Q: The target is the protein component of ribonuclease P from Chloroflexota.

Target sequence: MKLSRSQMMCRPSDFEEIFSQGSRYSCSIMTIWIKPNPNVPTKIGFSVNRKIGNSVNRNLVRRRLRESLRKLMPDQGWTLFISAKPIIVKRTFNQILSDLKNILFSHGVSL

Starting binder: MSEEARRILEEYRRLARFYRRAKERGRNYPGDEGIEDMVAYARRFFREKMREAGIPEWLIDLADQ

Structure prediction before any mutation:
């Protein structure tokens, strides 16, 4: 998946649907909402706010999340939002990728 | 220009109202800690869209209230 600007969550219905109809999963490094959305492009949003750390650490976390989702998500069929937790700065890229892979595959995501 | 900008502003106001109600629900259901992050993401995204549509900052700030 390219994760271009067109793949970002942007419509009010995207947020309303994932909040009301999505599956929520929370672990030590993140909370994730995920919903199947067949026949539409995959849409992704994630938040890495100031509670996570300084700007250098936040940008690193955003880059790692973006790269992990590029590897794991198909181009179509999903709406996904991730809220990062502070401990995520202490994880390596491979740990973040592994955690995301396990969560996404358990919810039926496959390439 | 003004019609497209008006449409975007109206869409943001609907989203803002929805997320205000969702935040209130989250306070009544502890453990839904990511909803404020989702709201902040949406606000940031729509503020950018309003700027791209030529809506002035003072009007964007007013719509945020």
């Amino acid at each position: 998946m390219k994760l271009s600007r067109s793949q970002m969550m942007c419509r009010p219905s995207d947020f309303e649907e994932i909040f009301s109809q999505g599956s929520r999963y929370s672990c030590s490094i993140m909370t994730i909402w995920i919903k199947p959305n067949p026949n539409v492009p995959t849409k992704i949003g994630f938040s890495v706010n100031r509670k996570i750390g300084n700007s250098v650490n936040r940008n690193l976390v955003r880059r790692r999340l973006r790269e992990s989702l590029r590897k794991l998500m198909p181009d179509q069929g999903w709406t996904l939002f991730i809220s990062a937790k502070p401990i995520i700065v202490k994880r390596t890229f491979n740990q973040i990728l592994s955690d995301l892979k396990n969560i996404l595959f358990s919810h039926g995501v496959s390439l | 220009m003004s019609e497209e900008a008006r449409r975007i502003l109206e869409e943001y106001r609907r989203l803002a109202r929805f997320y205000r109600r969702a935040k209130e629900r989250g306070r009544n259901y502890p453990g839904d800690e990511g909803i404020e992050d989702m709201v902040a993401y949406a606000r940031r995204f729509f503020r950018e869209k309003m700027r791209e549509a030529g809506i002035p900052e003072w009007l964007i700030d007013l719509a945020d209230q």

A: All structures here are computed, so every effect on binding is a prediction rather than a measurement.

Q: What does F18→G do in the binder's first helix?

A: It is predicted to diminish binding. The parent's F18 lies against target E16 and F19, whereas the glycine version cannot be placed reliably. Glycine removes the ring and favors helices less, and either could matter.

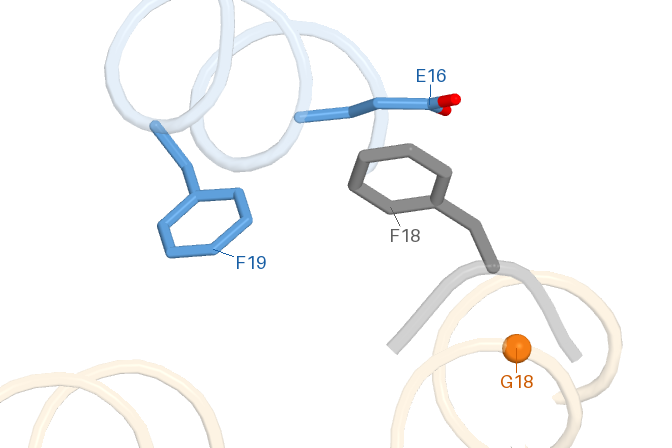
F18→G near target E16 and F19, with the old side chain gray, the new orange and target residues blue. The close-ups each come from a single predicted structure, whose polar contacts are dashed; the text goes by what most predictions agree on, which may be fewer bonds.

Q: And I35→F, in the second helix?

A: That gives a large predicted gain and becomes the parent. Both side chains touch target F19, but an aromatic ring probably fits against it better. Binder L15, F18 and Y29 also pick up target E16, S20 and R24, respectively, although binder D37 leaves target S47 and binder Y41 leaves target G45.

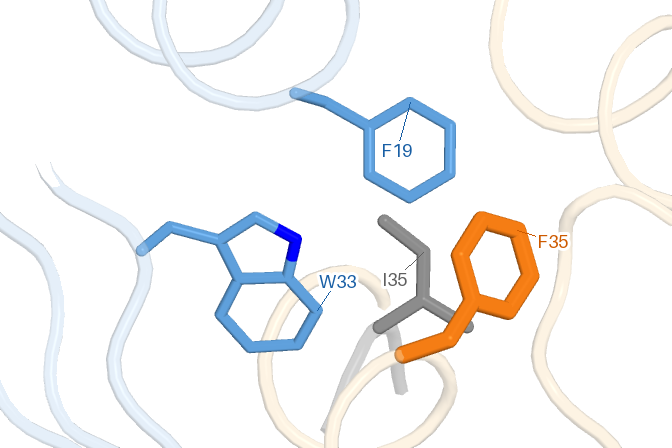
I35→F beside target F19 and W33.

Q: What about G34→A, next door?

A: The design is predicted to bind more weakly. Glycine only grazes target T31, W33 and S83, while alanine presses on T31. In the preceding binder loop, Y29 loses target R24 and D32 loses its bonds to target T31 and K85, suggesting that even a methyl group nudges the loop away.

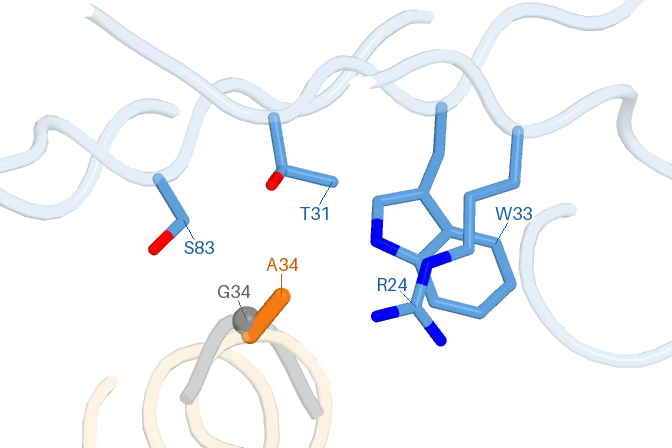
G34→A among target R24, T31, W33 and S83.

Q: How does F18→L + M38→L fare?

A: It is a far poorer predicted binder, with no dependable placement. In the parent, F18 meets target E16, F19 and S20, while M38 nestles among target F15, I18, F19, W33 and F81. Branched leucine may fit there less well than flexible methionine, but the two edits cannot be separated.

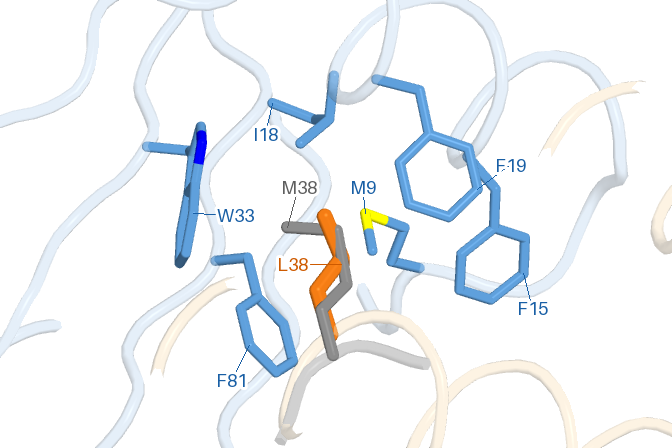
M38→L among target F15, I18, F19, W33 and F81.

Q: What happens with G34→A + Y41→F?

A: The modelled interaction gets weaker. Alanine contacts target T31 and W33, and binder Y29 and D32 lose the same partners as before. In the second helix, F41 keeps tyrosine's contacts with target F15, S47 and F81 but drops target F46. G34→A alone already gives a loss, so the share of Y41→F is unclear.

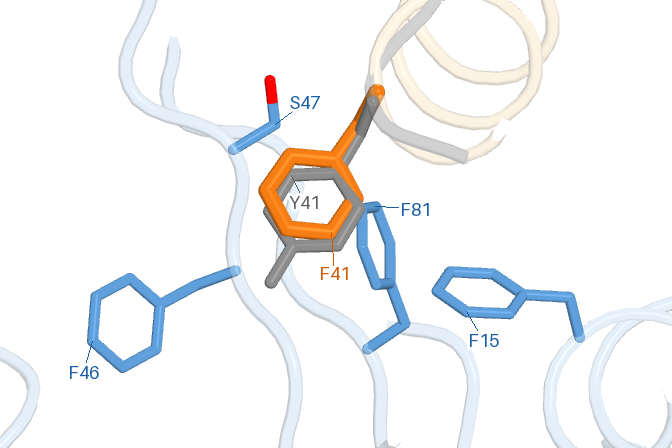
Y41→F near target F15, F46, S47 and F81.

Q: And I8→L + I55→V?

A: The pair is predicted to boost binding, and both edits carry into the new parent. In the first helix, L8 reaches target P12, which isoleucine did not consistently touch. Loop position 55 stays off the target either way. The added hydrophobic contact is a plausible cause, though neither edit is isolated.

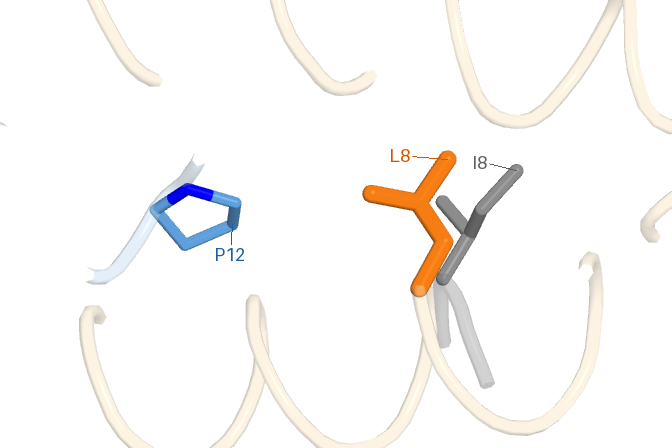
I8→L beside target P12.

Q: What does Y41→F do by itself?

A: It brings a large predicted loss. The ring stays against target F15, S47 and F81 but leaves target F46, and binder D32 loses its hydrogen bonds to target S26 and T31 and its salt bridge to K85. Only a hydroxyl is removed, so that group seems important, although it has no evident hydrogen bond to the target.

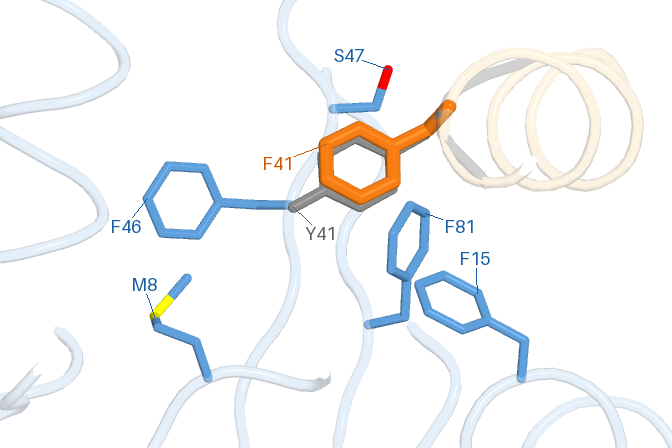
Y41→F with target M8, F15, F46, S47 and F81.

Q: And Y41→F + D64→E?

A: This design is predicted to bind much more weakly. F41 again lacks target F46, while binder Y29 loses target R24 and binder D32 loses target S26 and T31. Position 64, in the third helix, is away from the interface with either acid, so Y41→F probably suffices to explain the result.

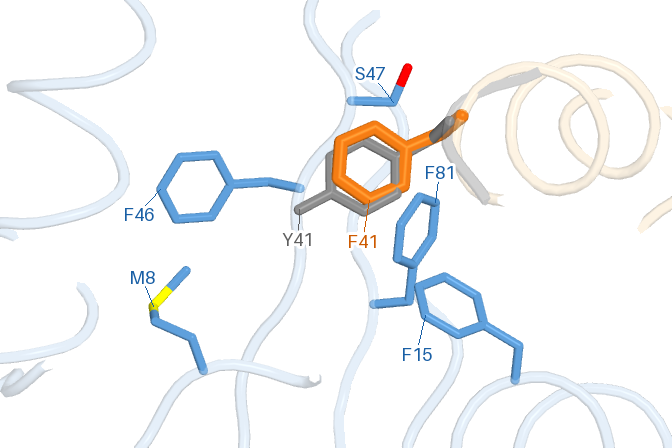
Y41→F amid target F15, F46, S47 and F81.

Q: How does G34→A + Y41→F fare on the current parent?

A: It is a poorer predicted binder. F41 retains all of tyrosine's partners this time, including target F46. Alanine sits against target T31 and W33, and the binder loop lets go of target R24, S26 and T31. Why the loss is smaller than with Y41→F alone is unexplained.

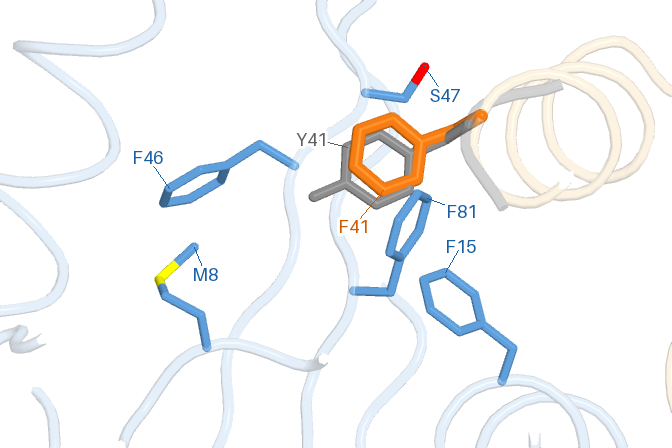
Y41→F next to target M8, F15, F46 and F81.

Q: What about Y41→F + F45→L?

A: The result is a predicted loss. F41 keeps tyrosine's partners, while position 45, a helical turn along, trades target C10 for target F15, and binder K49 takes up C10. The binder loop again loses target R24, S26 and T31. Leucine may partly offset Y41→F, but it is not assessed alone.

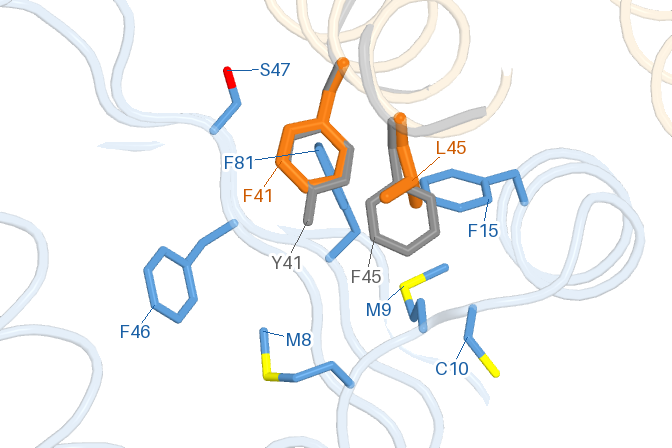
Y41→F + F45→L near target M9, C10, F15, F46 and F81.

Q: What does Y29→R do in that loop?

A: It is predicted to diminish binding. Tyrosine rests against target R24, whereas arginine finds no lasting partner, and binder D32 loses target S26, T31 and K85. An aromatic ring can lie favorably against an arginine, while another positive charge may be repelled.

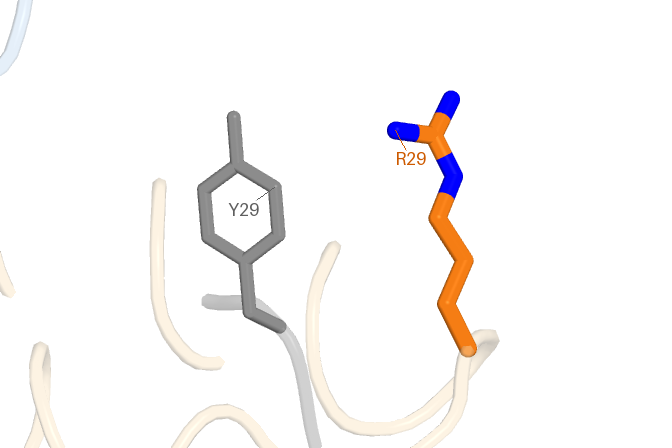
Y29→R with the old binder laid onto the new pose and no target residue close enough to draw.

Q: And G34→A alone on this parent?

A: The modelled interaction gets weaker. Alanine meets target T31 and W33, and binder E33 gains a contact with target K51. However, binder Y29 leaves target R24 and binder D32 leaves target S26 and T31, again suggesting too little room for a side chain.

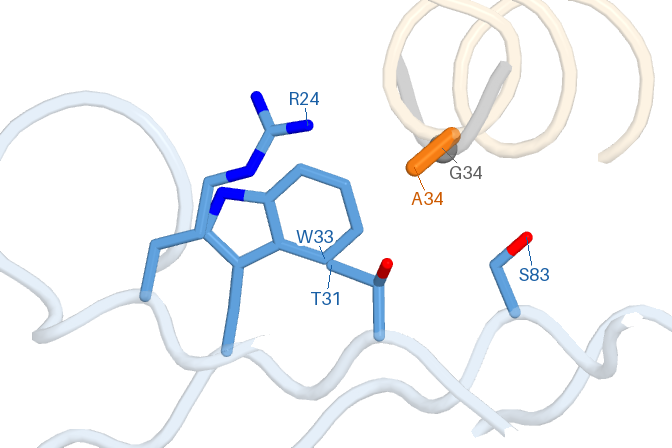
G34→A beside target R24, T31, W33 and S83.

Q: What about Y41→I?

A: It is a much poorer predicted binder, and its position on the target becomes uncertain. Tyrosine spans target F15, F46, S47 and F81. Isoleucine is shorter and has neither ring nor hydroxyl, so hydrophobicity alone appears insufficient here.

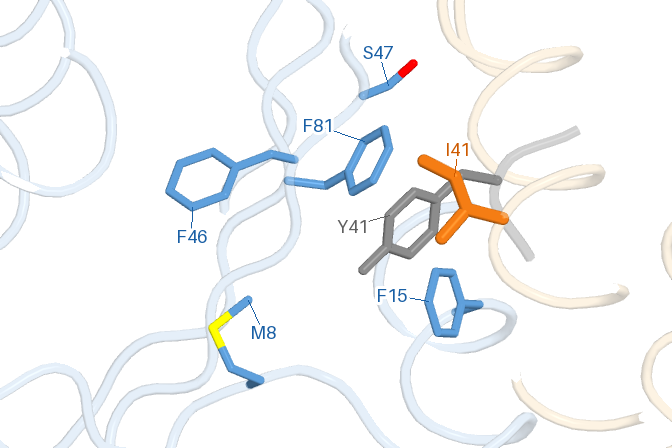
Y41→I among target F15, F46, S47 and F81.

Q: How does G34→A + D64→E do?

A: The predicted loss is large. Alanine again contacts target T31 and W33 as the binder loop releases target R24, S26 and T31. E64 stays clear of the target, as D64 does, so the contacts do not explain why this fares worse than G34→A alone.

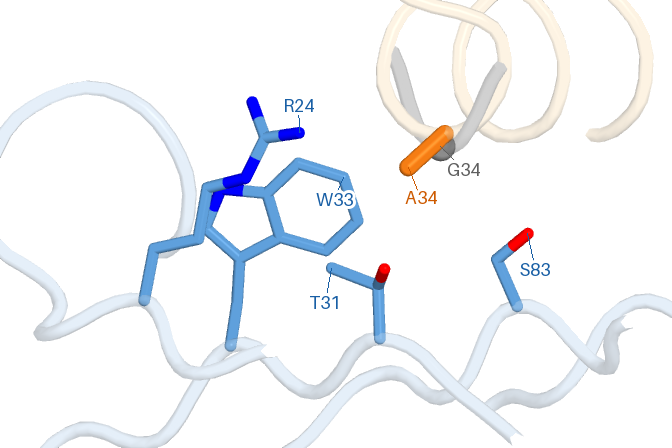
G34→A near target R24, T31, W33 and S83.

Q: And R25→A, in the first helix?

A: Predicted binding is essentially unchanged, and the parent is kept. Although R25 touches target F19 in the starting design, it has no consistent partner in this parent. Neither does alanine, so there is probably little to lose.

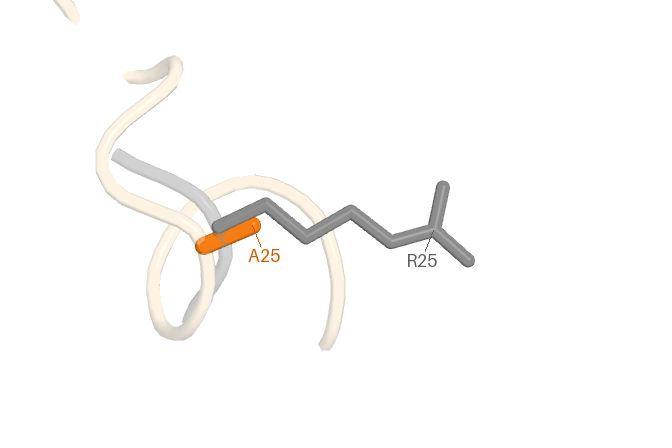
R25→A, with no target residue near enough to draw.

Q: What happens with Y41→F + E48→R?

A: The pair is predicted to diminish binding sharply. F41 keeps tyrosine's partners, yet binder D32 loses target S26, T31 and K85. Position 48, in the second helix, stays off the target with either charge. The result resembles Y41→F alone and shows that retaining target F46 does not compensate for the missing hydroxyl.

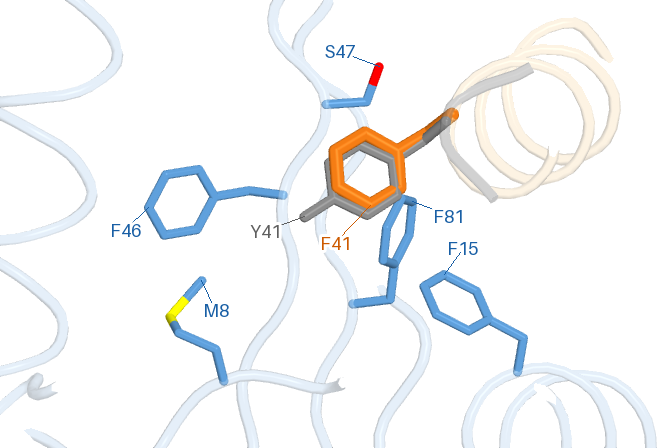
Y41→F alongside target F15, F46, S47 and F81.

Q: What about D37→E, in the second helix?

A: It is predicted to bind far more weakly. Aspartate hydrogen-bonds to target N49 and S83 and forms a salt bridge with target K51. Glutamate keeps only N49, and binder D32 also loses target S26, T31 and K85. The charge is the same, so the extra length probably misplaces the carboxylate.

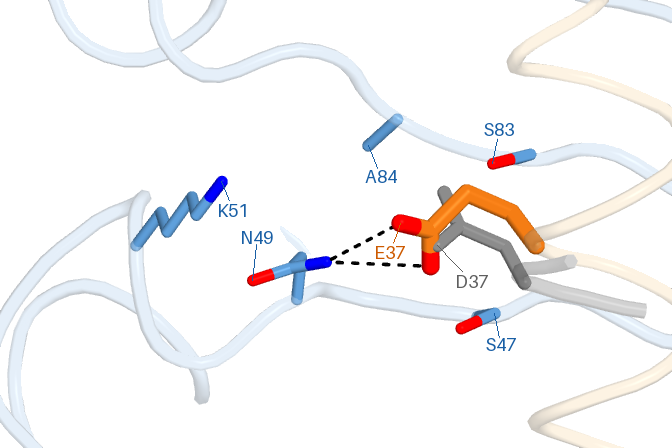
D37→E among target S47, N49, K51 and S83.

Q: And E11→A + F35→M?

A: The modelled interaction gets much weaker. In the first helix, alanine keeps target P12 but gives up glutamate's salt bridge to target R11. M35 still touches target F19, though without a ring. Binder L8 loses target P12, and binder L15 loses target P12 and F15. Either edit, or both, could be responsible.

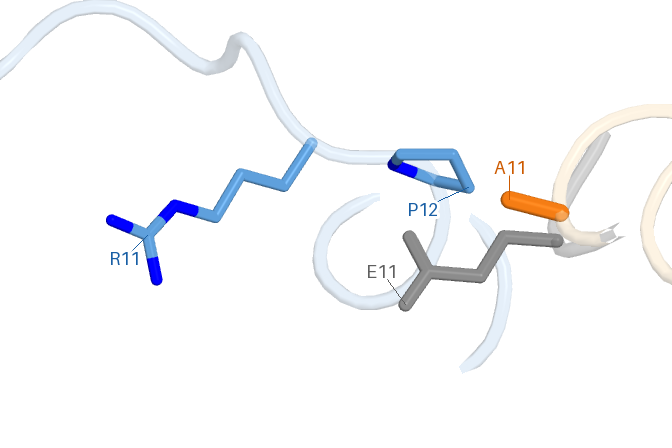
E11→A beside target R11 and P12.

Q: Which design is best overall?

A: The one carrying I8→L + I35→F + I55→V, which is predicted to bind far more tightly than the start, with a confidently modelled interface.

Final binder: MSEEARRLLEEYRRLARFYRRAKERGRNYPGDEGFEDMVAYARRFFREKMREAGVPEWLIDLADQ

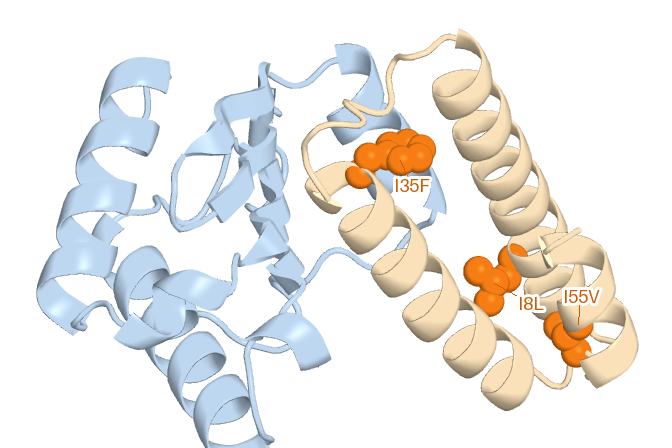
The final complex, with the target pale blue, the binder pale orange and side chains that differ from the start as orange spheres.

Q: What does this target want from a binder?

A: The predictions favor a hydrophobic core over target F15, F19, W33 and F81. On the binder, that means phenylalanines at 18 and 35 against target F19, and tyrosine with its hydroxyl at 41. M38 is central too, and L8 extends coverage to target P12, though each is changed only alongside another edit.

Around the core, they favor acids facing the target's positive charges: a short aspartate at binder 37 for target N49, K51 and S83, binder D32 for target R24 and K85, and possibly binder E11 for target R11. Glycine at binder 34 and tyrosine at 29 appear to keep the loop seated, while binder R25 seems dispensable.

The predictions argue against adding bulk at 34, lengthening the acid at 37, putting arginine at 29, removing the side chain at 18, or replacing the tyrosine at 41, even with phenylalanine.